The target is Photosystem I assembly protein Ycf3 from Cyanophyceae.

Target sequence: MPRSQRNDNFIDKSFTVMADLILKVLPTNRRAKEAFAYYRDGMSAQADGEYAEALENYEEALKLEDDPNDKAFILYNMALVFASNGEHAKALDLYSQALELNSKMPQALNNMAVIHHHLGSIAEEQGDADEADRRYDQAADFWGKAIRLAPNNYIEALNWLKTSGRGSADVYF

Starting minibinder sequence: MTIIEIAQALLKELRIRLKEVRAAQKAEAGKGNTVKENQLKNKKHYVKVLIAFAKEYLKEQGIPDPDDNGEDLKD

This is the structural model for those sequences.
Amino acid sequence: MPRSQRNDNFIDKSFTVMADLILKVLPTNRRAKEAFAYYRDGMSAQADGEYAEALENYEEALKLEDDPNDKAFILYNMALVFASNGEHAKALDLYSQALELNSKMPQALNNMAVIHHHLGSIAEEQGDADEADRRYDQAADFWGKAIRLAPNNYIEALNWLKTSGRGSADVYF
Amino acid sequence: MTIIEIAQALLKELRIRLKEVRAAQKAEAGKGNTVKENQLKNKKHYVKVLIAFAKEYLKEQGIPDPDDNGEDLKD
């Protein structure tokens, strides 16, 4: 897995101004605005590498959020934080929860596959062939799903599926 | 500016930004840059949420949205 690059999350000054206008000026749904404000602060903390602060903000956003697709994005970002911190089991659980709410998130499926592949490679180095095989099968399953949703985005995964012999015939087309 | 005019200006600018994010996603597709893919996915969601706020307000005010082509909330 390539090393994660810290980033400002592409929220430039004009987006900050526009979000501030909505949050402070438009008299609209207060609860939804509060959920978004926590989500925004979680994203900012995540971009700064302040993972505990990010998770605190995301948990508050999740309590307030009613829309399943918006909840799925909060859960997805929480999973990214746990994965960045090496907490793979927590990350996988949160990606699964996100996919229950929005089944069309190829990035979440890809990230789950990468985690299982990584754990499989560790098991292989340790001589645990059964665990390695189980993890690689899980990686293949999640990558197959990601490729079906976004066929041109996961060329490296498709190549791995071909060379490992784990891909189903429908992902090779 | 009135609040209605602010919401209208926001909606116009946010739709431009959504188009730009979608173009960036298309350009990034297949390059394998997971960090960039995540950033663009999050930026798109951020913009879509802001659009939804502006649209909801204008709808509550009875203001027509002649530029709505049904594409604001699509992936």
């Amino acid at each position: 897995m390539p090393r994660s690059q810290r980033n400002d999350n592409f929220i430039d000054k004009s987006f900050t101004v526009m979000a501030d206008l909505i949050l402070k000026v438009l008299p609209t749904n207060r609860r939804a605005k509060e959920a978004f404000a926590y989500y925004r602060d979680g994203m900012s903390a995540q971009a700064d590498g302040e993972y505990a602060e990010a998770l605190e903000n995301y948990e508050e956003a999740l309590k307030l959020e009613d829309d399943p697709n918006d909840k799925a994005f909060i859960l997805y970002n929480m999973a990214l934080v746990f994965a960045s911190n090496g907490e793979h089991a927590k990350a996988l659980d949160l990606y699964s929860q996100a996919l229950e709410l929005n089944s069309k998130m190829p990035q979440a499926l890809n990230n789950m596959a990468v985690i299982h592949h990584h754990l499989g490679s560790i098991a292989e180095e340790q001589g645990d062939a059964d665990e390695a095989d189980r993890r690689y099968d899980q990686a293949a399953d999640f990558w197959g799903k990601a490729i079906r949703l976004a066929p041109n985005n996961y060329i490296e995964a498709l190549n791995w599926l071909k060379t490992s012999g784990r891909g189903s015939a429908d992902v090779y087309f | 500016m009135t609040i209605i005019e602010i919401a209208q200006a926001l909606l116009k600018e946010l739709r431009i930004r959504l188009k730009e994010v979608r173009a960036a996603q298309k350009a990034e597709a297949g390059k394998g840059n997971t960090v960039k893919e995540n950033q663009l996915k999050n930026k798109k969601h951020y913009v879509k949420v802001l659009i939804a706020f502006a649209k909801e307000y204008l709808k509550e005010q009875g203001i027509p949205d002649p530029d709505d082509n049904g594409e604001d909330l699509k992936d």

All structures and binding outcomes here are computed predictions, not measurements.

What happens with binder mutations Ala29 to Asn, in a loop grazing target Asn153, and Val35 to Thr, on helix 2 without a lasting target contact?

The predicted effect is neutral, and the starting design stays. Asn29 hydrogen-bonds to target Asn153, and binder Asn38 to target Asn111, without evident benefit.

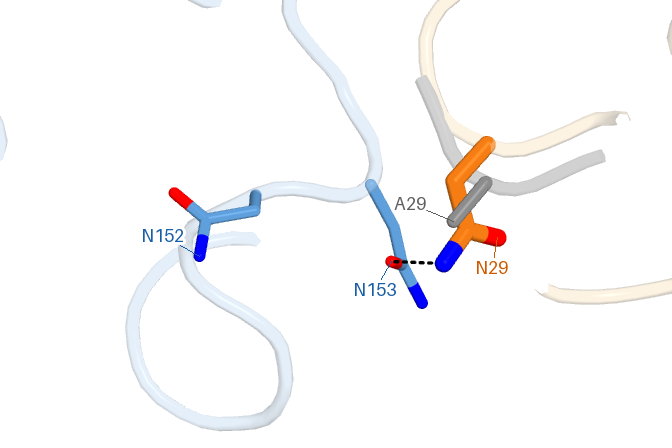
Ala29 to Asn near target Asn152 and Asn153, with the old side chain gray, the new one orange and target residues blue. Dashes in these pictures mark polar contacts in a single prediction; a bond that most other predictions lack is treated as absent in the text.

How does Leu10 to Ser fare, given that this helix 1 leucine rests against target Met18, Leu21 and Ile22?

The mutant underperforms badly in silico. Serine still meets Met18 and Ile22 but loses Leu21, and is probably too small and polar for this hydrophobic patch.

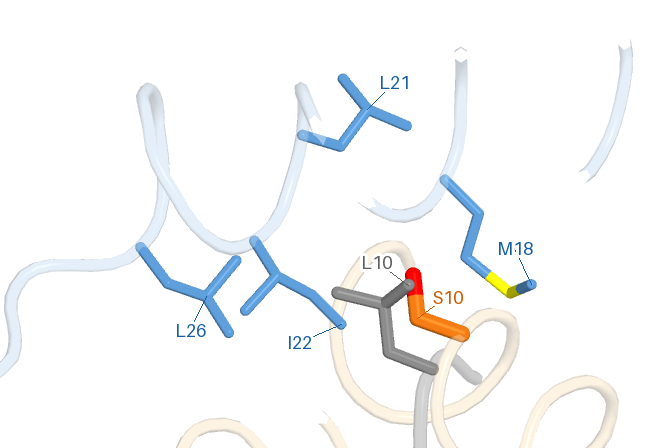
Leu10 to Ser beside target Met18, Leu21 and Ile22.

On helix 2, binder Asn42 touches target Met43 and hydrogen-bonds to target Asn77. What does Asn42 to Ser do?

It makes little predicted difference and is not kept. Serine gives up Met43 but preserves the Asn77 bond, which may matter more. Binder Asn38 again bonds to target Asn111.

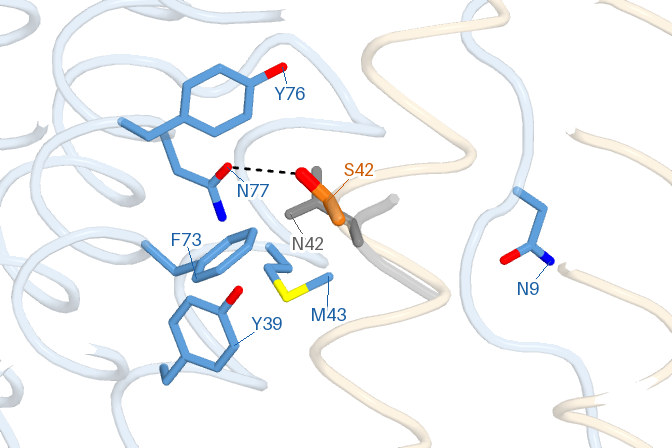
Asn42 to Ser with target Met43 and Asn77.

What about Lys41 to His with Tyr46 to Phe, both on helix 2? The lysine touches target Phe73 and hydrogen-bonds to Gln107, while the tyrosine lies among target Ile11, Phe15, Ala19, Phe36, Arg40 and Met43.

The predicted effect is positive, making this the best design so far. His41 keeps lysine's partners and adds target Tyr76, while Phe46 loses only Ile11. Binder Gly30 gains a backbone hydrogen bond with target Asn153, binder Glu37 meets target Tyr154, and binder Asn38 bonds to target Asn111. Shedding tyrosine's hydroxyl may suit a mostly nonpolar pocket, but neither mutation can be credited alone.

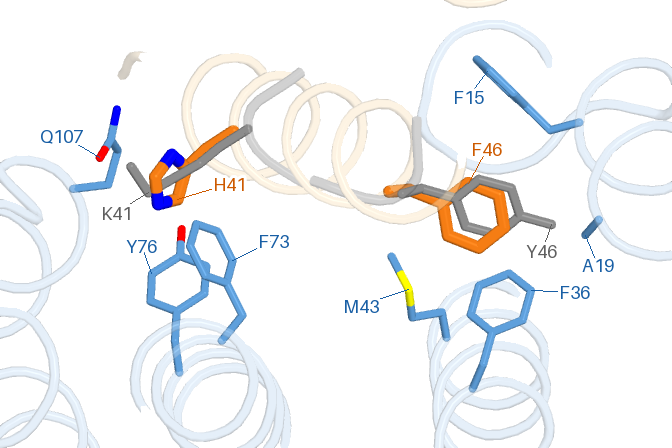
Tyr46 to Phe and Lys41 to His among target Phe15, Phe36, Phe73, Tyr76 and Gln107.

Does Ala7 to Ser matter, where helix 1 leans on target Leu26?

The mutant comes out about level in silico, so alanine stays. Serine only brushes Leu26, suggesting that this contact contributes little.

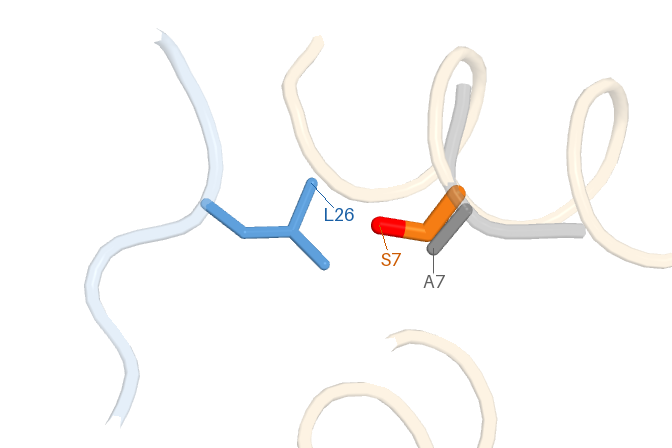
Ala7 to Ser next to target Leu26.

Binder Phe53, on helix 2, nestles among target Ile22, Thr28, Ala32 and Phe36, while the binder's terminal Asp75 grazes target Lys104. What follows from Phe53 to Pro with Asp75 to Glu?

The predicted effect is strongly negative. Pro53 reaches only Ile22, Glu75 has no stable partner, and binder Ala7 leaves target Leu26. Proline likely leaves the pocket underfilled and may distort the helix, though its effect is not isolated.

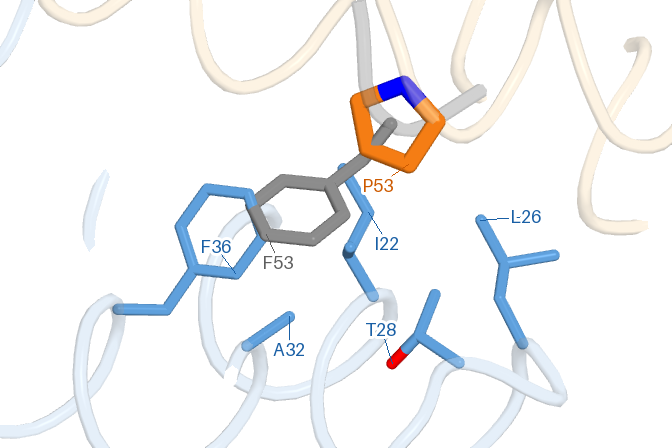
Phe53 to Pro facing target Ile22, Thr28, Ala32 and Phe36.

How do Gln25 to His and Asn38 to Ile perform together? Gln25 on helix 1 skims target Gln107, and Asn38 on helix 2 hydrogen-bonds to target Tyr76 and Asn111 while touching Leu80.

This mutant underperforms the best design so far in silico. His25 remains peripheral, and Ile38 retains only Leu80. The missing hydrogen bonds are a plausible cause, as is binder Glu37 losing target Gln107 and Tyr154.

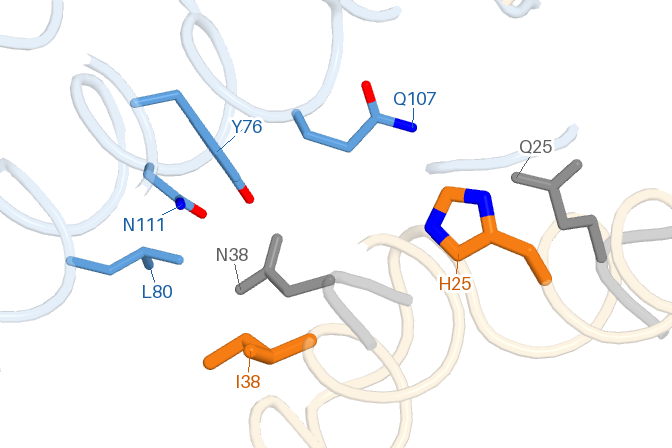
Asn38 to Ile and Gln25 to His with target Tyr76, Leu80, Gln107 and Asn111.

What if Phe53 to Thr, in the pocket around target Ile22 and Phe36, accompanies Asp75 to Asn near target Lys104?

A large negative effect is predicted. Thr53 holds only Ile22, Asn75 still grazes Lys104, and binder Glu37 loses target Gln107 and Tyr154. The resemblance to the proline mutant suggests that this pocket needs hydrophobic bulk.

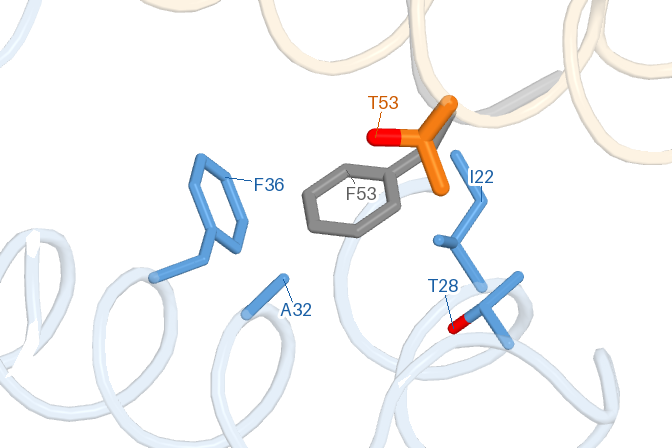
Phe53 to Thr amid target Ile22, Thr28, Ala32 and Phe36.

Binder His45 on helix 2 lies against target Tyr39, Asp70 and Phe73, hydrogen-bonding to Asp70. What does His45 to Leu bring?

In silico, it underperforms by a wide margin. Leucine touches target Phe73 and Tyr76 but abandons Tyr39 and Asp70, and binder Gly30 loses its backbone bond. The target's carboxylate probably needs a polar partner, which histidine can supply while also fitting against aromatic rings.

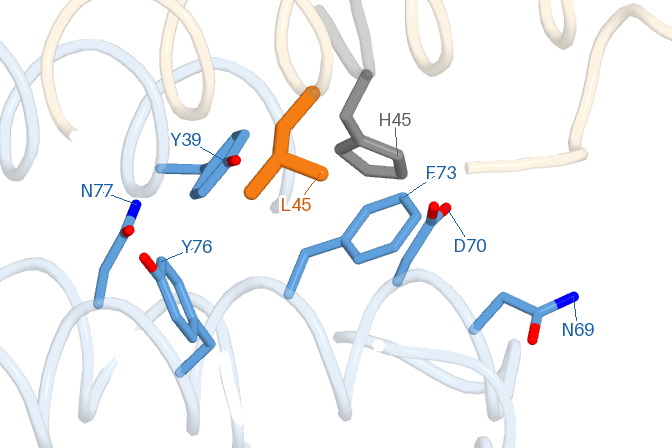
His45 to Leu near target Tyr39, Asp70, Phe73 and Tyr76.

What comes of Gln25 to Glu, at the fringe of target Gln107, with Tyr57 to Lys, where helix 2 covers target Leu26 and Pro27?

The predicted effect is sharply negative. Glu25 makes no persistent contact, Lys57 keeps only Leu26, and binder Glu37 parts from target Gln107 and Tyr154. Lysine may cover this nonpolar loop less well than a ring does, though either new charge could contribute.

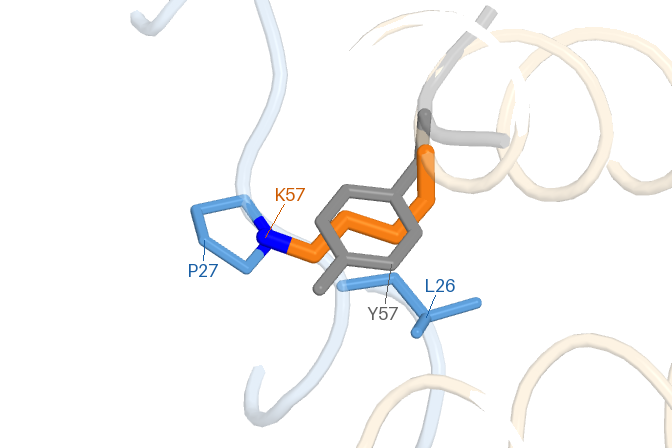
Tyr57 to Lys beside target Leu26 and Pro27.

And Ala29 to Gln with Asn42 to Leu? The alanine brushes target Asn152 and Asn153, while the asparagine touches target Phe10 and Met43 and bonds to Asn77.

The pair underperforms heavily in silico. Gln29 hydrogen-bonds to Asn153, but binder Gly30 and Glu37 lose their hydrogen bonds to the target. Leu42 touches target Tyr76 and Asn77 without bonding. Since serine kept the Asn77 bond and was tolerated, its loss is a likely factor, although Gln29 may share responsibility.

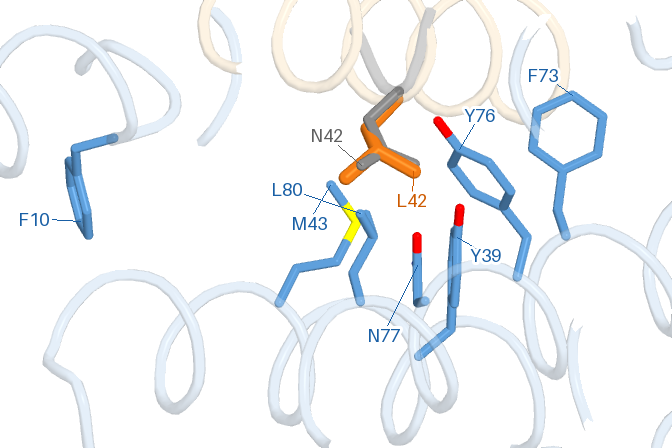
Asn42 to Leu among target Phe10, Met43, Tyr76 and Asn77.

How does the design respond to Leu10 to His, against target Met18, Leu21 and Ile22, plus Leu50 to Phe, where helix 2 meets target Ala19, Ile22 and Phe36?

The predicted effect is negative, and large. His10 loses Leu21, while Phe50 trades Ile22 for target Phe15 and Leu23. Polarity at position 10, crowding at position 50, or both may be responsible.

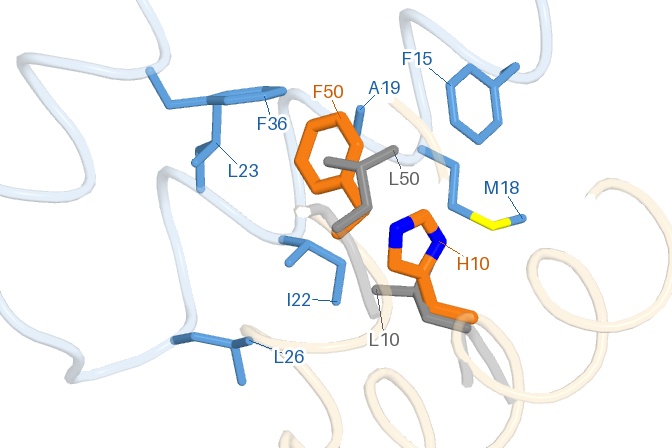
Leu50 to Phe and Leu10 to His with target Phe15, Met18, Ile22, Leu23 and Phe36.

What results from Gln39 to Asn, where helix 2 skims target Asn9 and Phe10, with Phe53 to Met in the target's Ile22 and Phe36 pocket?

The mutant underperforms in silico, though less severely than those carrying Pro53 or Thr53. Asn39 settles against Phe10, and Met53 reaches target Ile22, Ala32, Lys33 and Phe36 but misses Thr28. Methionine may partly replace the ring's bulk, but the share due to Asn39 is unknown.

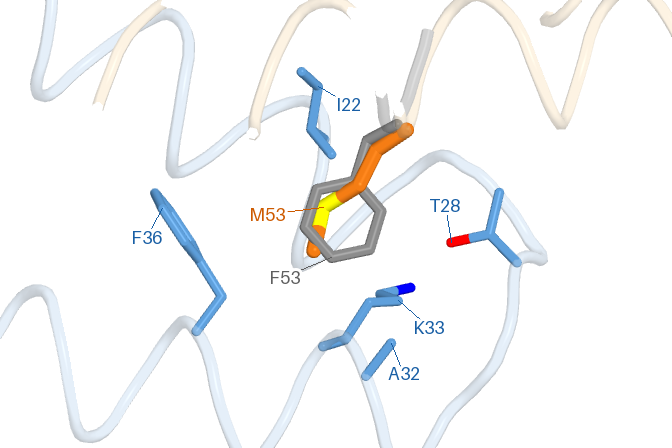
Phe53 to Met facing target Ile22, Thr28, Ala32, Lys33 and Phe36.

Binder His41 touches target Phe73, Tyr76 and Gln107, hydrogen-bonding to the last. How does His41 to Ala fare?

It outperforms the best design so far in silico and takes its place. Alanine merely touches Gln107, so the contacts do not explain the gain. Perhaps a small, helix-favoring residue lets its neighbors sit more comfortably.

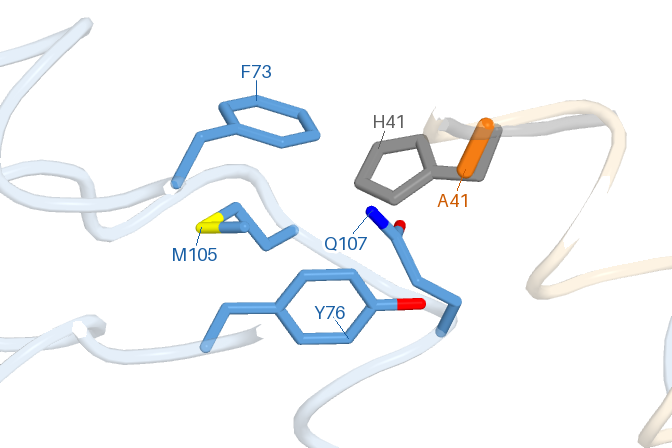
His41 to Ala near target Phe73, Tyr76 and Gln107.

What about Ile3 to Met, where helix 1 brushes target Val25, Leu26 and Pro27, with Asn38 to Met, replacing the hydrogen-bond partner of target Tyr76 and Asn111?

A strongly negative effect is predicted. Met3 stays marginal, while Met38 lies against target Tyr76 and Leu80 without either bond. Binder His45 also loses a hydrogen bond to target Tyr39. Together with the isoleucine mutant, this suggests that position 38 needs polarity, though neither mutation was tested alone.

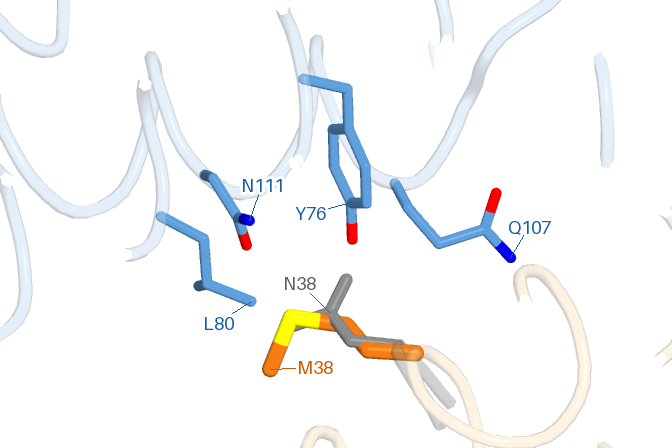
Asn38 to Met beside target Tyr76, Leu80 and Asn111.

Which design is best overall?

It carries Lys41 to Ala and Tyr46 to Phe relative to the start, which it far outperforms in silico, and its interface is predicted with confidence.

Final sequence: MTIIEIAQALLKELRIRLKEVRAAQKAEAGKGNTVKENQLANKKHFVKVLIAFAKEYLKEQGIPDPDDNGEDLKD

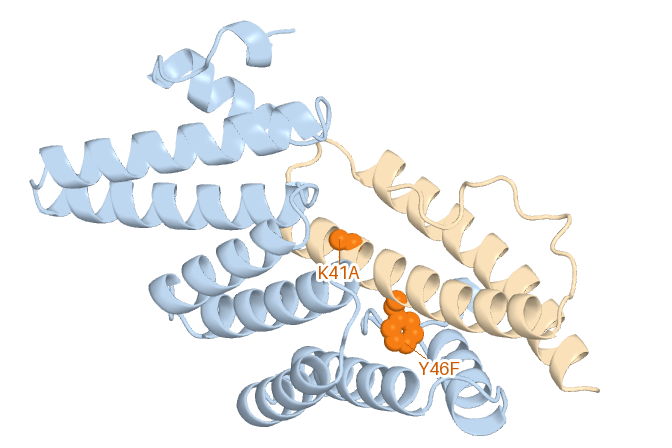
The final complex, with the target pale blue, the binder pale orange, and binder Ala41 and Phe46 side chains as orange spheres.

What does this target want from a binder?

The predictions favor hydrophobic coverage of the target surface around Phe15, Met18, Ile22 and Phe36, supplied by binder Leu10, Phe46, Leu50 and Phe53, with Tyr57 over target Pro27. Alongside it, they favor specific hydrogen bonds: binder His45 to target Tyr39 and Asp70, binder Asn38 to target Tyr76 and Asn111, and Asn or Ser at binder position 42 to target Asn77. At binder position 41, small alanine is preferred over histidine despite touching less of the target.

The clearest things to avoid in the binder are serine at 10 and leucine at 45. Paired mutations also argue, less directly, against losing the ring at 53 or 57, enlarging Leu50, or making 38 or 42 nonpolar.